# Minibinder substitutions against a bacterial PilT domain protein

A tyrosine set among isoleucines, valines and leucines marked the site on the target, a bacterial PilT protein domain protein. All structures and effects on binding below came from computation, not experiment.

Target sequence: MGILVDANIYLAVILNEPEKIKIIEITQADDLISPAVLPFEIGNALSAMYKRNRLDKNQIIECYSIFQQIPIRLINVNVQTSLAIAADYGIYAYDAYYLEIAKRFKCSLMSLDNRMKEVASDLGIHLLEV

Starting minibinder: DDEDLLDELEALADEADVVIAAARALQRSSDFPPLSPFFLLALRALRSRAKSLLSSPDRGSAAGRRRVRELIREFRRYDRAFRRALDRYRRRRQ

Predicted structure:
Amino acid sequence: MGILVDANIYLAVILNEPEKIKIIEITQADDLISPAVLPFEIGNALSAMYKRNRLDKNQIIECYSIFQQIPIRLINVNVQTSLAIAADYGIYAYDAYYLEIAKRFKCSLMSLDNRMKEVASDLGIHLLEV
Amino acid sequence: DDEDLLDELEALADEADVVIAAARALQRSSDFPPLSPFFLLALRALRSRAKSLLSSPDRGSAAGRRRVRELIREFRRYDRAFRRALDRYRRRRQ
């Protein structure tokens, strides 16, 4: 059974955020899937943390190295369908990519983003609550 | 004791590597109890934090020692969880 996982979930585990314990507890040998843009999202988030002095250069490189160790199935999005979702709900395309894949594959979604979770619920997407 | 605490931290990275290697080898077996895919991610991140704390000039301070104790407690939780899974696996093979 596959779980569609938002970038903020991976980062919460790597950066030792409080949600890490629950994330580990609710997942059991699950296959992880994410949009193919996930590596770019991780890179952008780490770069932003560097610019805000939350992590130094060696730390952001090491965090990405750790991220590369987890096996993830990366899925190409349907961009036109995603843009329709984004317009309908007033969200950015990157968030809509997750919702498009979750709907198309009928898989559960795990995310810490409240707005993404609200839209997912409205679209009938099952949430794994953290 | 601060000397015991730092000795345990020094050994932790090697101990984490042992758990990571064993878990990777066993998780492909249908008999091995399920492990979260985030378990290995968390353990690799913990190893990285241990190495960073060992090289930190603040590791001997009160705050540094608190971080070291917390990290060791976290590793012991992962180690216990893995050992329980390993014990169940061994029983199924008997």
């Amino acid at each position: 059974m596959g779980i569609l996982v938002d970038a903020n979930i991976y980062l919460a585990v790597i950066l030792n955020e409080p949600e890490k314990i629950k994330i580990i507890e609710i997942t059991q040998a699950d296959d992880l899937i994410s949009p193919a843009v996930l590596p770019f999202e991780i890179g952008n988030a780490l770069s932003a943390m560097y610019k805000r002095n939350r992590l130094d250069k060696n730390q952001i490189i090491e965090c990405y190295s750790i991220f590369q160790q987890i096996p993830i199935r990366l899925i190409n999005v349907n961009v036109q369908t995603s843009l329709a979702i984004a317009a309908d709900y007033g969200i950015y395309a990157y968030d809509a990519y997750y919702l498009e894949i979750a709907k198309r594959f009928k898989c559960s979604l795990m995310s810490l983003d409240n707005r993404m979770k609200e839209v997912a619920s409205d679209l009938g997407i099952h949430l794994l609550e953290v | 004791d601060d000397e015991d605490l730092l000795d345990e931290l020094e050994a932790l990275a090697d101990e984490a590597d042992v758990v990571i290697a064993a878990a990777r080898a066993l998780q492909r077996s249908s008999d091995f109890p399920p492990l979260s895919p985030f378990f290995l991610l968390a353990l690799r991140a913990l190893r990285s934090r241990a190495k960073s704390l060992l090289s930190s000039p603040d590791r001997g301070s009160a705050a540094g020692r608190r971080r070291v104790r917390e990290l060791i407690r976290e590793f012991r939780r992962y180690d216990r969880a893995f050992r329980r899974a390993l014990d169940r696996y061994r029983r199924r093979r008997q």

Each round modified the template, meaning the best design so far. Substitutions always refer to the binder.

## Round 1: A42→R/R49→T/E74→K

A42→R/R49→T/E74→K scored far below the template. Originally, A42 in helix 2 grazed target V13, K20 and I24, R49 lay against target N16, and E74 in helix 3 formed a salt bridge with K20. The variant had no reliable pose. Crowding or repulsion near K20 was plausible, but no single substitution could be blamed.

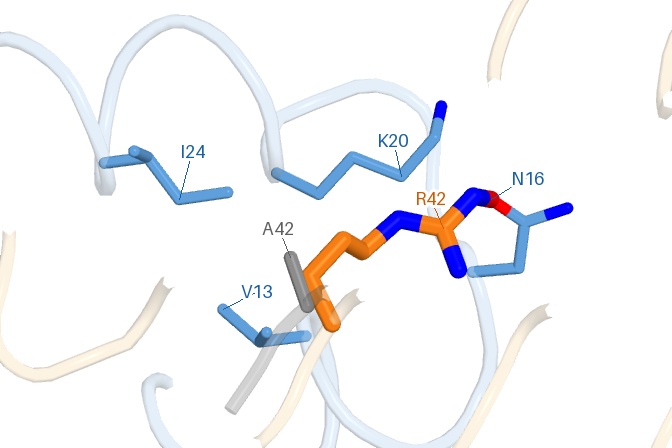
A42→R, with the old side chain gray, the new one orange, and target V13, K20 and I24 blue. Dashes in these pictures mark polar contacts in a single prediction; the text goes by what most predictions agree on, which may be fewer bonds.

## Round 2: L35→I/L41→M

L35→I/L41→M scored about level with the template and was not kept. Loop position 35 lost its backbone hydrogen bond to target A29. In helix 2, M41 retained leucine's contacts with target V13, I14 and I70 and exchanged I66 for F67, suggesting that either hydrophobic side chain fitted.

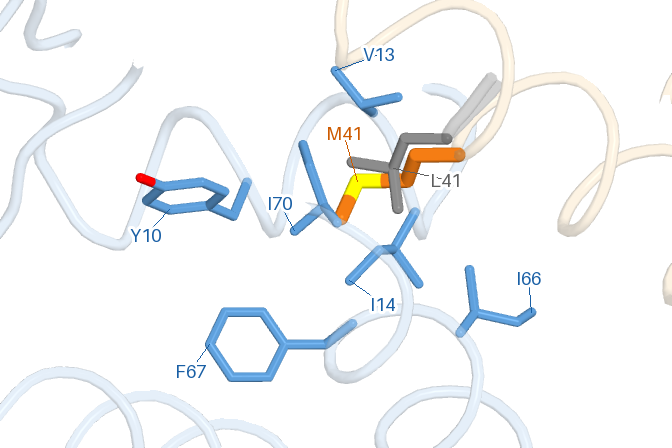
L41→M beside target V13, I14, I66, F67 and I70.

## Round 3: P34→R

With P34→R, the modelled interaction got weaker. The loop proline had rested on target Q28 and A29, whereas arginine formed a salt bridge with D31. Binder L35 lost its bond to A29 and F38 its contact with target I9, so the new charge pair may not have repaid the surrounding shifts.

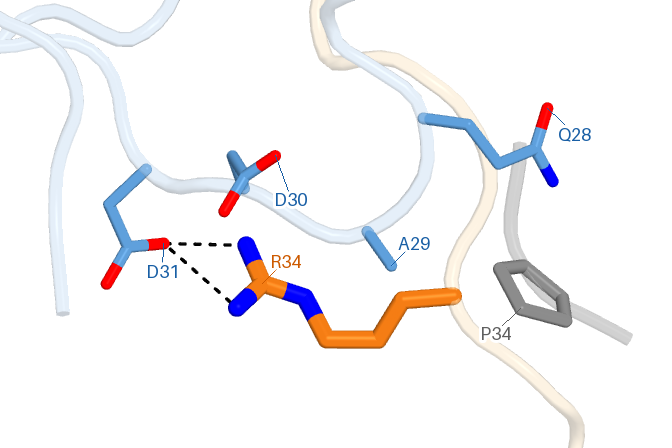
P34→R near target Q28, A29 and D31.

## Round 4: R49→M

R49→M left the modelled interface essentially unchanged and was not adopted. Methionine preserved this helix 2 position's contact with target N16 while removing a positive charge near target K20. That repulsion apparently cost little.

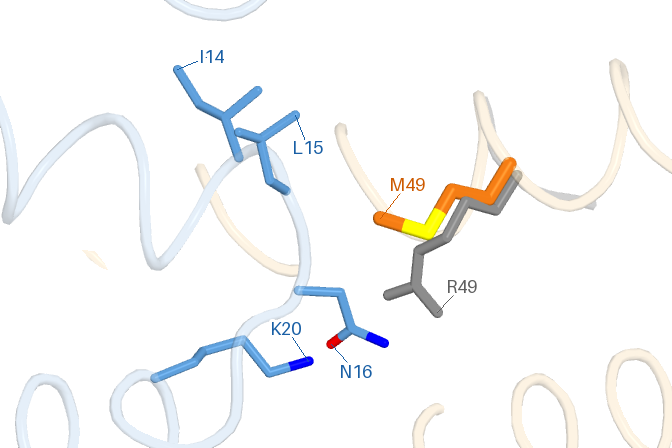
R49→M with target N16 and K20.

## Round 5: S36→K

S36→K greatly underperformed the template in silico. The loop serine had nestled against target I24 and T27, hydrogen-bonding to the latter. The variant could not be placed confidently, perhaps because lysine was too long for this space.

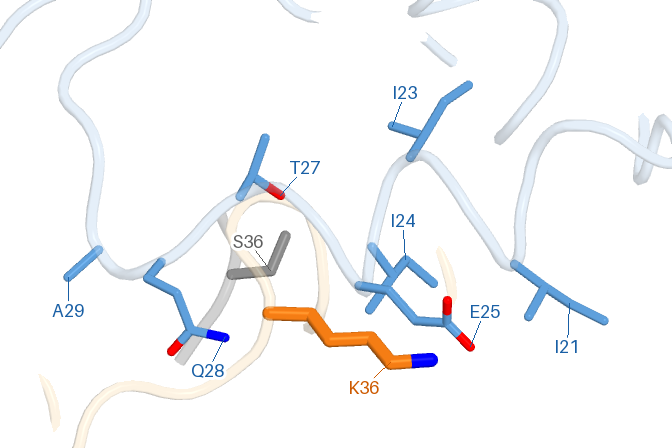
S36→K laid onto the earlier pose, near target I24, T27 and Q28.

## Round 6: R49→D

After R49→D, the modelled interface deteriorated sharply. Aspartate kept the contact with target N16 and added a hydrogen bond, while the binder's loop lost contacts with target Q28 and A29. The local contacts did not explain so large a decline, since an acid near target K20 would ordinarily look favorable.

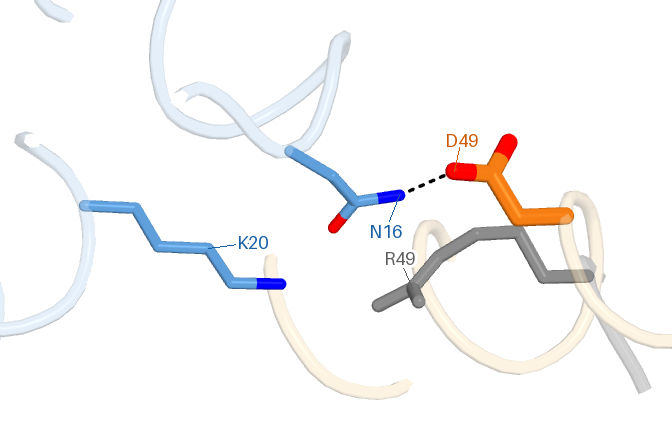
R49→D beside target N16 and K20.

## Round 7: P37→Y

P37→Y was far inferior by the score. Proline had sat against target L32, just before the binder's helix 2, and no dependable pose emerged with tyrosine. The loop may have needed proline's compactness or its constrained backbone.

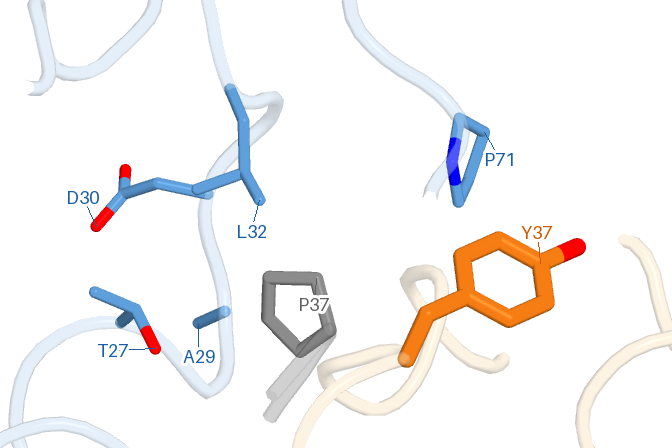
P37→Y among target T27, L32 and P71.

## Round 8: S36→E

S36→E made the modelled interaction much weaker. With serine's hydroxyl no longer available to target T27, the binder's placement became uncertain. Both charges had now fared badly here, pointing to size or the missing hydrogen bond more than to the sign of the charge.

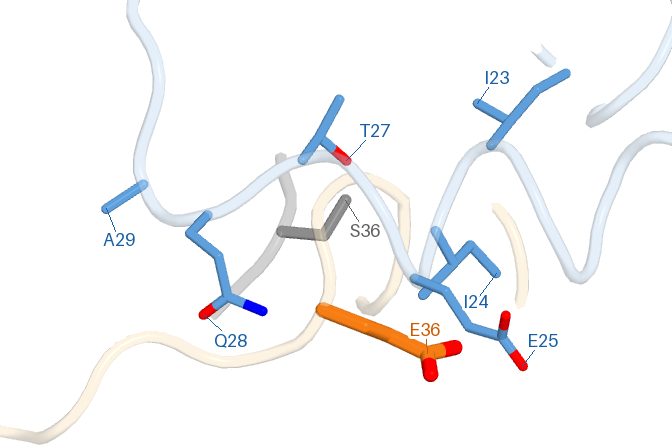
S36→E superposed on the earlier pose, near target I24, T27 and Q28.

## Round 9: L35→F/S36→Q/L41→F

The combination L35→F/S36→Q/L41→F scored far below the template. L35 had bonded through its backbone to target A29, S36 had bonded to T27, and L41 had met V13, I14, I66 and I70. No trustworthy complex was predicted. Replacing S36 was a likely contributor, although either phenylalanine could have added crowding.

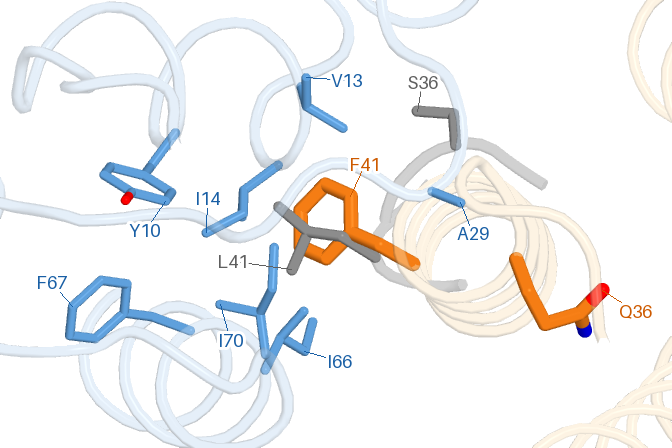
S36→Q/L41→F laid onto the earlier pose, with target V13, I14, A29 and I70.

## Round 10: P34→G/S36→A/R49→M

With P34→G/S36→A/R49→M, the modelled interface deteriorated severely. No reliable pose showed what became of the contacts with target Q28, A29, T27 and N16. Because R49→M alone had been neutral, suspicion fell on the loop, where glycine added flexibility and alanine lacked the hydroxyl for T27.

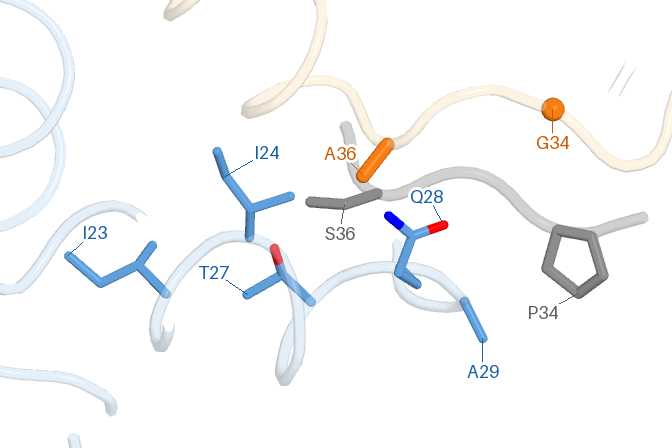
P34→G/S36→A near target I24, T27, Q28 and A29.

## Round 11: P34→R/S48→L/R49→F

P34→R/S48→L/R49→F outperformed the template in silico and replaced it. In helix 2, L48 gave up serine's hydrogen bond to target E62 but lay against E62, C63 and I66. F49 reached target L55, Q59 and C63, where arginine had touched N16. Binder S52 gained a hydrogen bond to Q59, and R34 rested on target A29.

Since P34→R alone had been unfavorable, broader hydrophobic packing by helix 2 was the likelier cause, though the contributions were not separated.

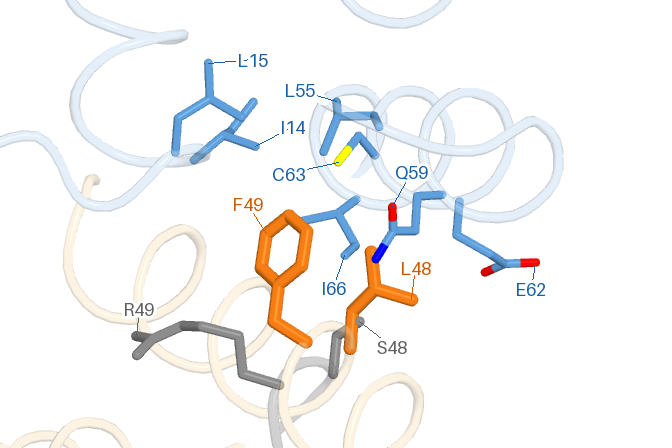
S48→L/R49→F with target L55, Q59, E62, C63 and I66.

## Round 12: L41→A

L41→A improved the modelled interface and was carried forward. Leucine had touched target V13, I14, I66 and I70, while alanine reached only I70. Elsewhere, binder R24 gained a hydrogen bond to target Q69, P37 met target P71, and the A42 backbone bonded to target K20. Less bulk may have let the surrounding binder settle more favorably.

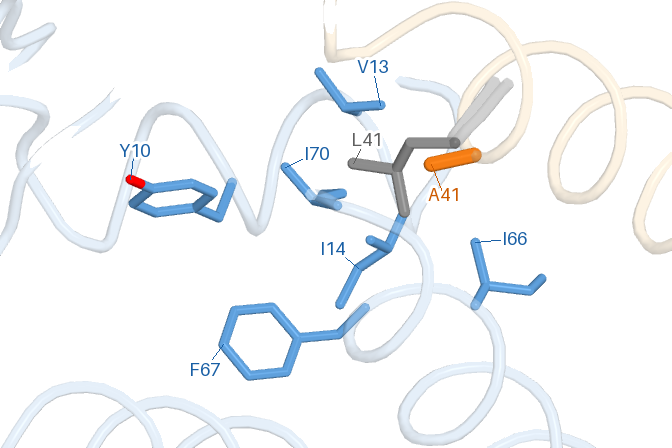
L41→A facing target V13, I14, I66 and I70.

## Round 13: F38→L/A42→P

F38→L/A42→P was inferior to the new template by the score. At the start of helix 2, F38 had filled a pocket of target I9, Y10, V13, I23, T27, L32 and I70, and leucine no longer reached I9 or I23. P42 touched target V13 and I24 but lacked alanine's backbone bond to K20. An underfilled pocket, a helix strained by proline, or both could have been responsible.

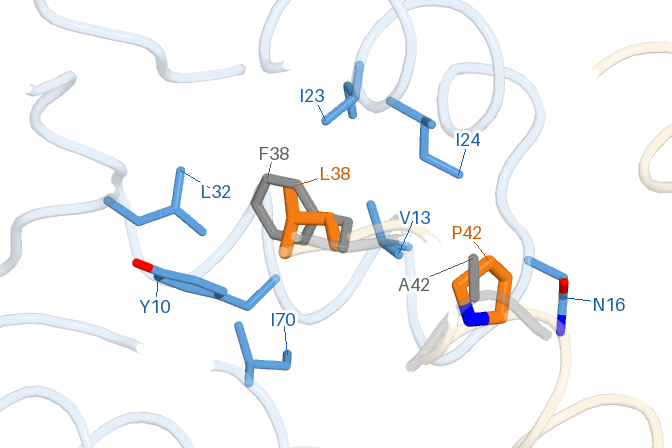
F38→L/A42→P among target Y10, V13, I23, I24 and L32.

## Round 14: E74→I

The modelled interaction got weaker with E74→I. This helix 3 position traded its salt bridge with target K20 for nonpolar contact with K20 and I21, and binder R24 lost its bond to target Q69. Packing apparently did not make up for leaving the lysine without its acidic partner.

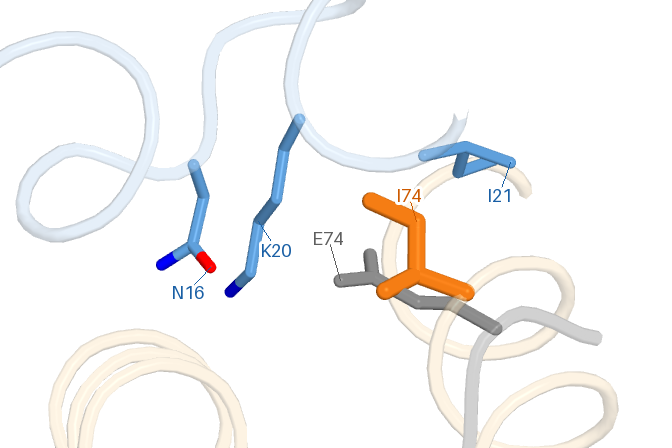
E74→I beside target K20 and I21.

## Round 15: R24→S/R44→L/A45→R

R24→S/R44→L/A45→R underperformed by a wide margin in silico. Position 24 in helix 1 let go of target Q69. In helix 2, L44 still touched target I66 and Q69 but lacked arginine's salt bridge to E62 and hydrogen bonds to S65 and Q69. R45 kept alanine's contact with target I14, bonded to its backbone and reached N16 and I66. The lost polar network, or a charge among isoleucines, may have outweighed those additions.

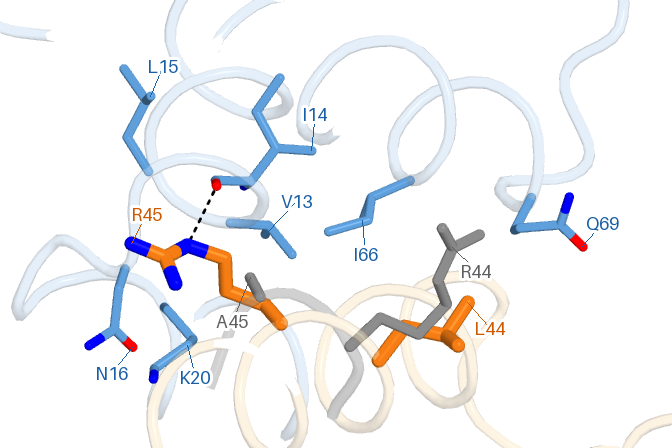
R44→L/A45→R near target I14, N16, I66 and Q69.

## Round 16: A23→L/E74→D

A23→L/E74→D scored above the template and was kept. Position 23 in helix 1 made no consistent target contact before or after. D74 preserved the salt bridge with target K20 and also lay against it, while binder A42 lost touch with that lysine. Binder S36 gained contact with target Q28, and Y78 with target I21. The shorter acid may have fitted better, but an indirect effect of L23 remained possible.

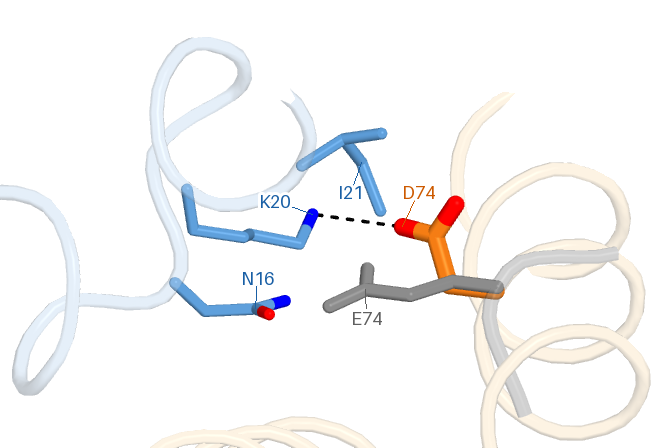
E74→D with target N16, K20 and I21.

## Final design

The best design came from round 16 and carried A23→L/P34→R/L41→A/S48→L/R49→F/E74→D. It scored far above the start, with a confidently predicted interface.

Final sequence: DDEDLLDELEALADEADVVIAALRALQRSSDFPRLSPFFLAALRALRLFAKSLLSSPDRGSAAGRRRVRELIRDFRRYDRAFRRALDRYRRRRQ

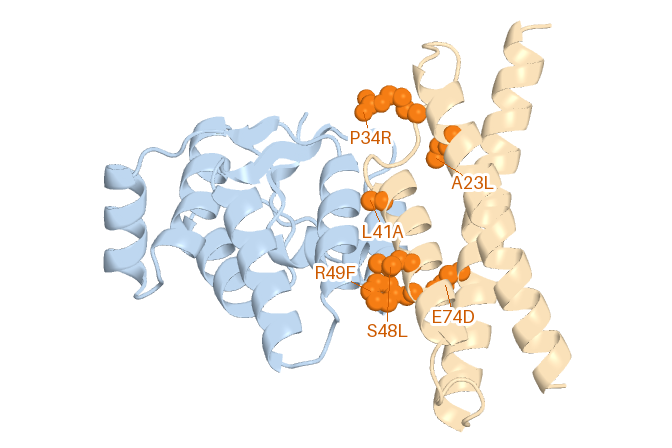
The final complex, with the target pale blue, the binder pale orange and side chains differing from the start as orange spheres.

## What the predictions favored

The predictions favored a hydrophobic center with polar edges. Binder F38 supplied a large aromatic ring for the pocket around target Y10, preceded by a compact loop with the S36 hydroxyl at target T27 and P37 against target L32. Along helix 2, the preferred pattern was small alanines at 41, 42 and 45, then larger hydrophobic residues at 48 and 49 toward target L55, C63 and I66. At the edges, an acid at 74 paired with target K20, R44 engaged target E62 and S65, and R24 bonded to target Q69.

The clearest things to avoid were long charged residues at 36, tyrosine at 37, aspartate at 49 and isoleucine in place of the acid at 74. Arginine at 42 or 45, proline at 42 and leucine at 38 or 44 were also suspect, though tested only in combinations. A new salt bridge or hydrogen bond did not guarantee stronger predicted binding, and at 41 a side chain with less contact did better.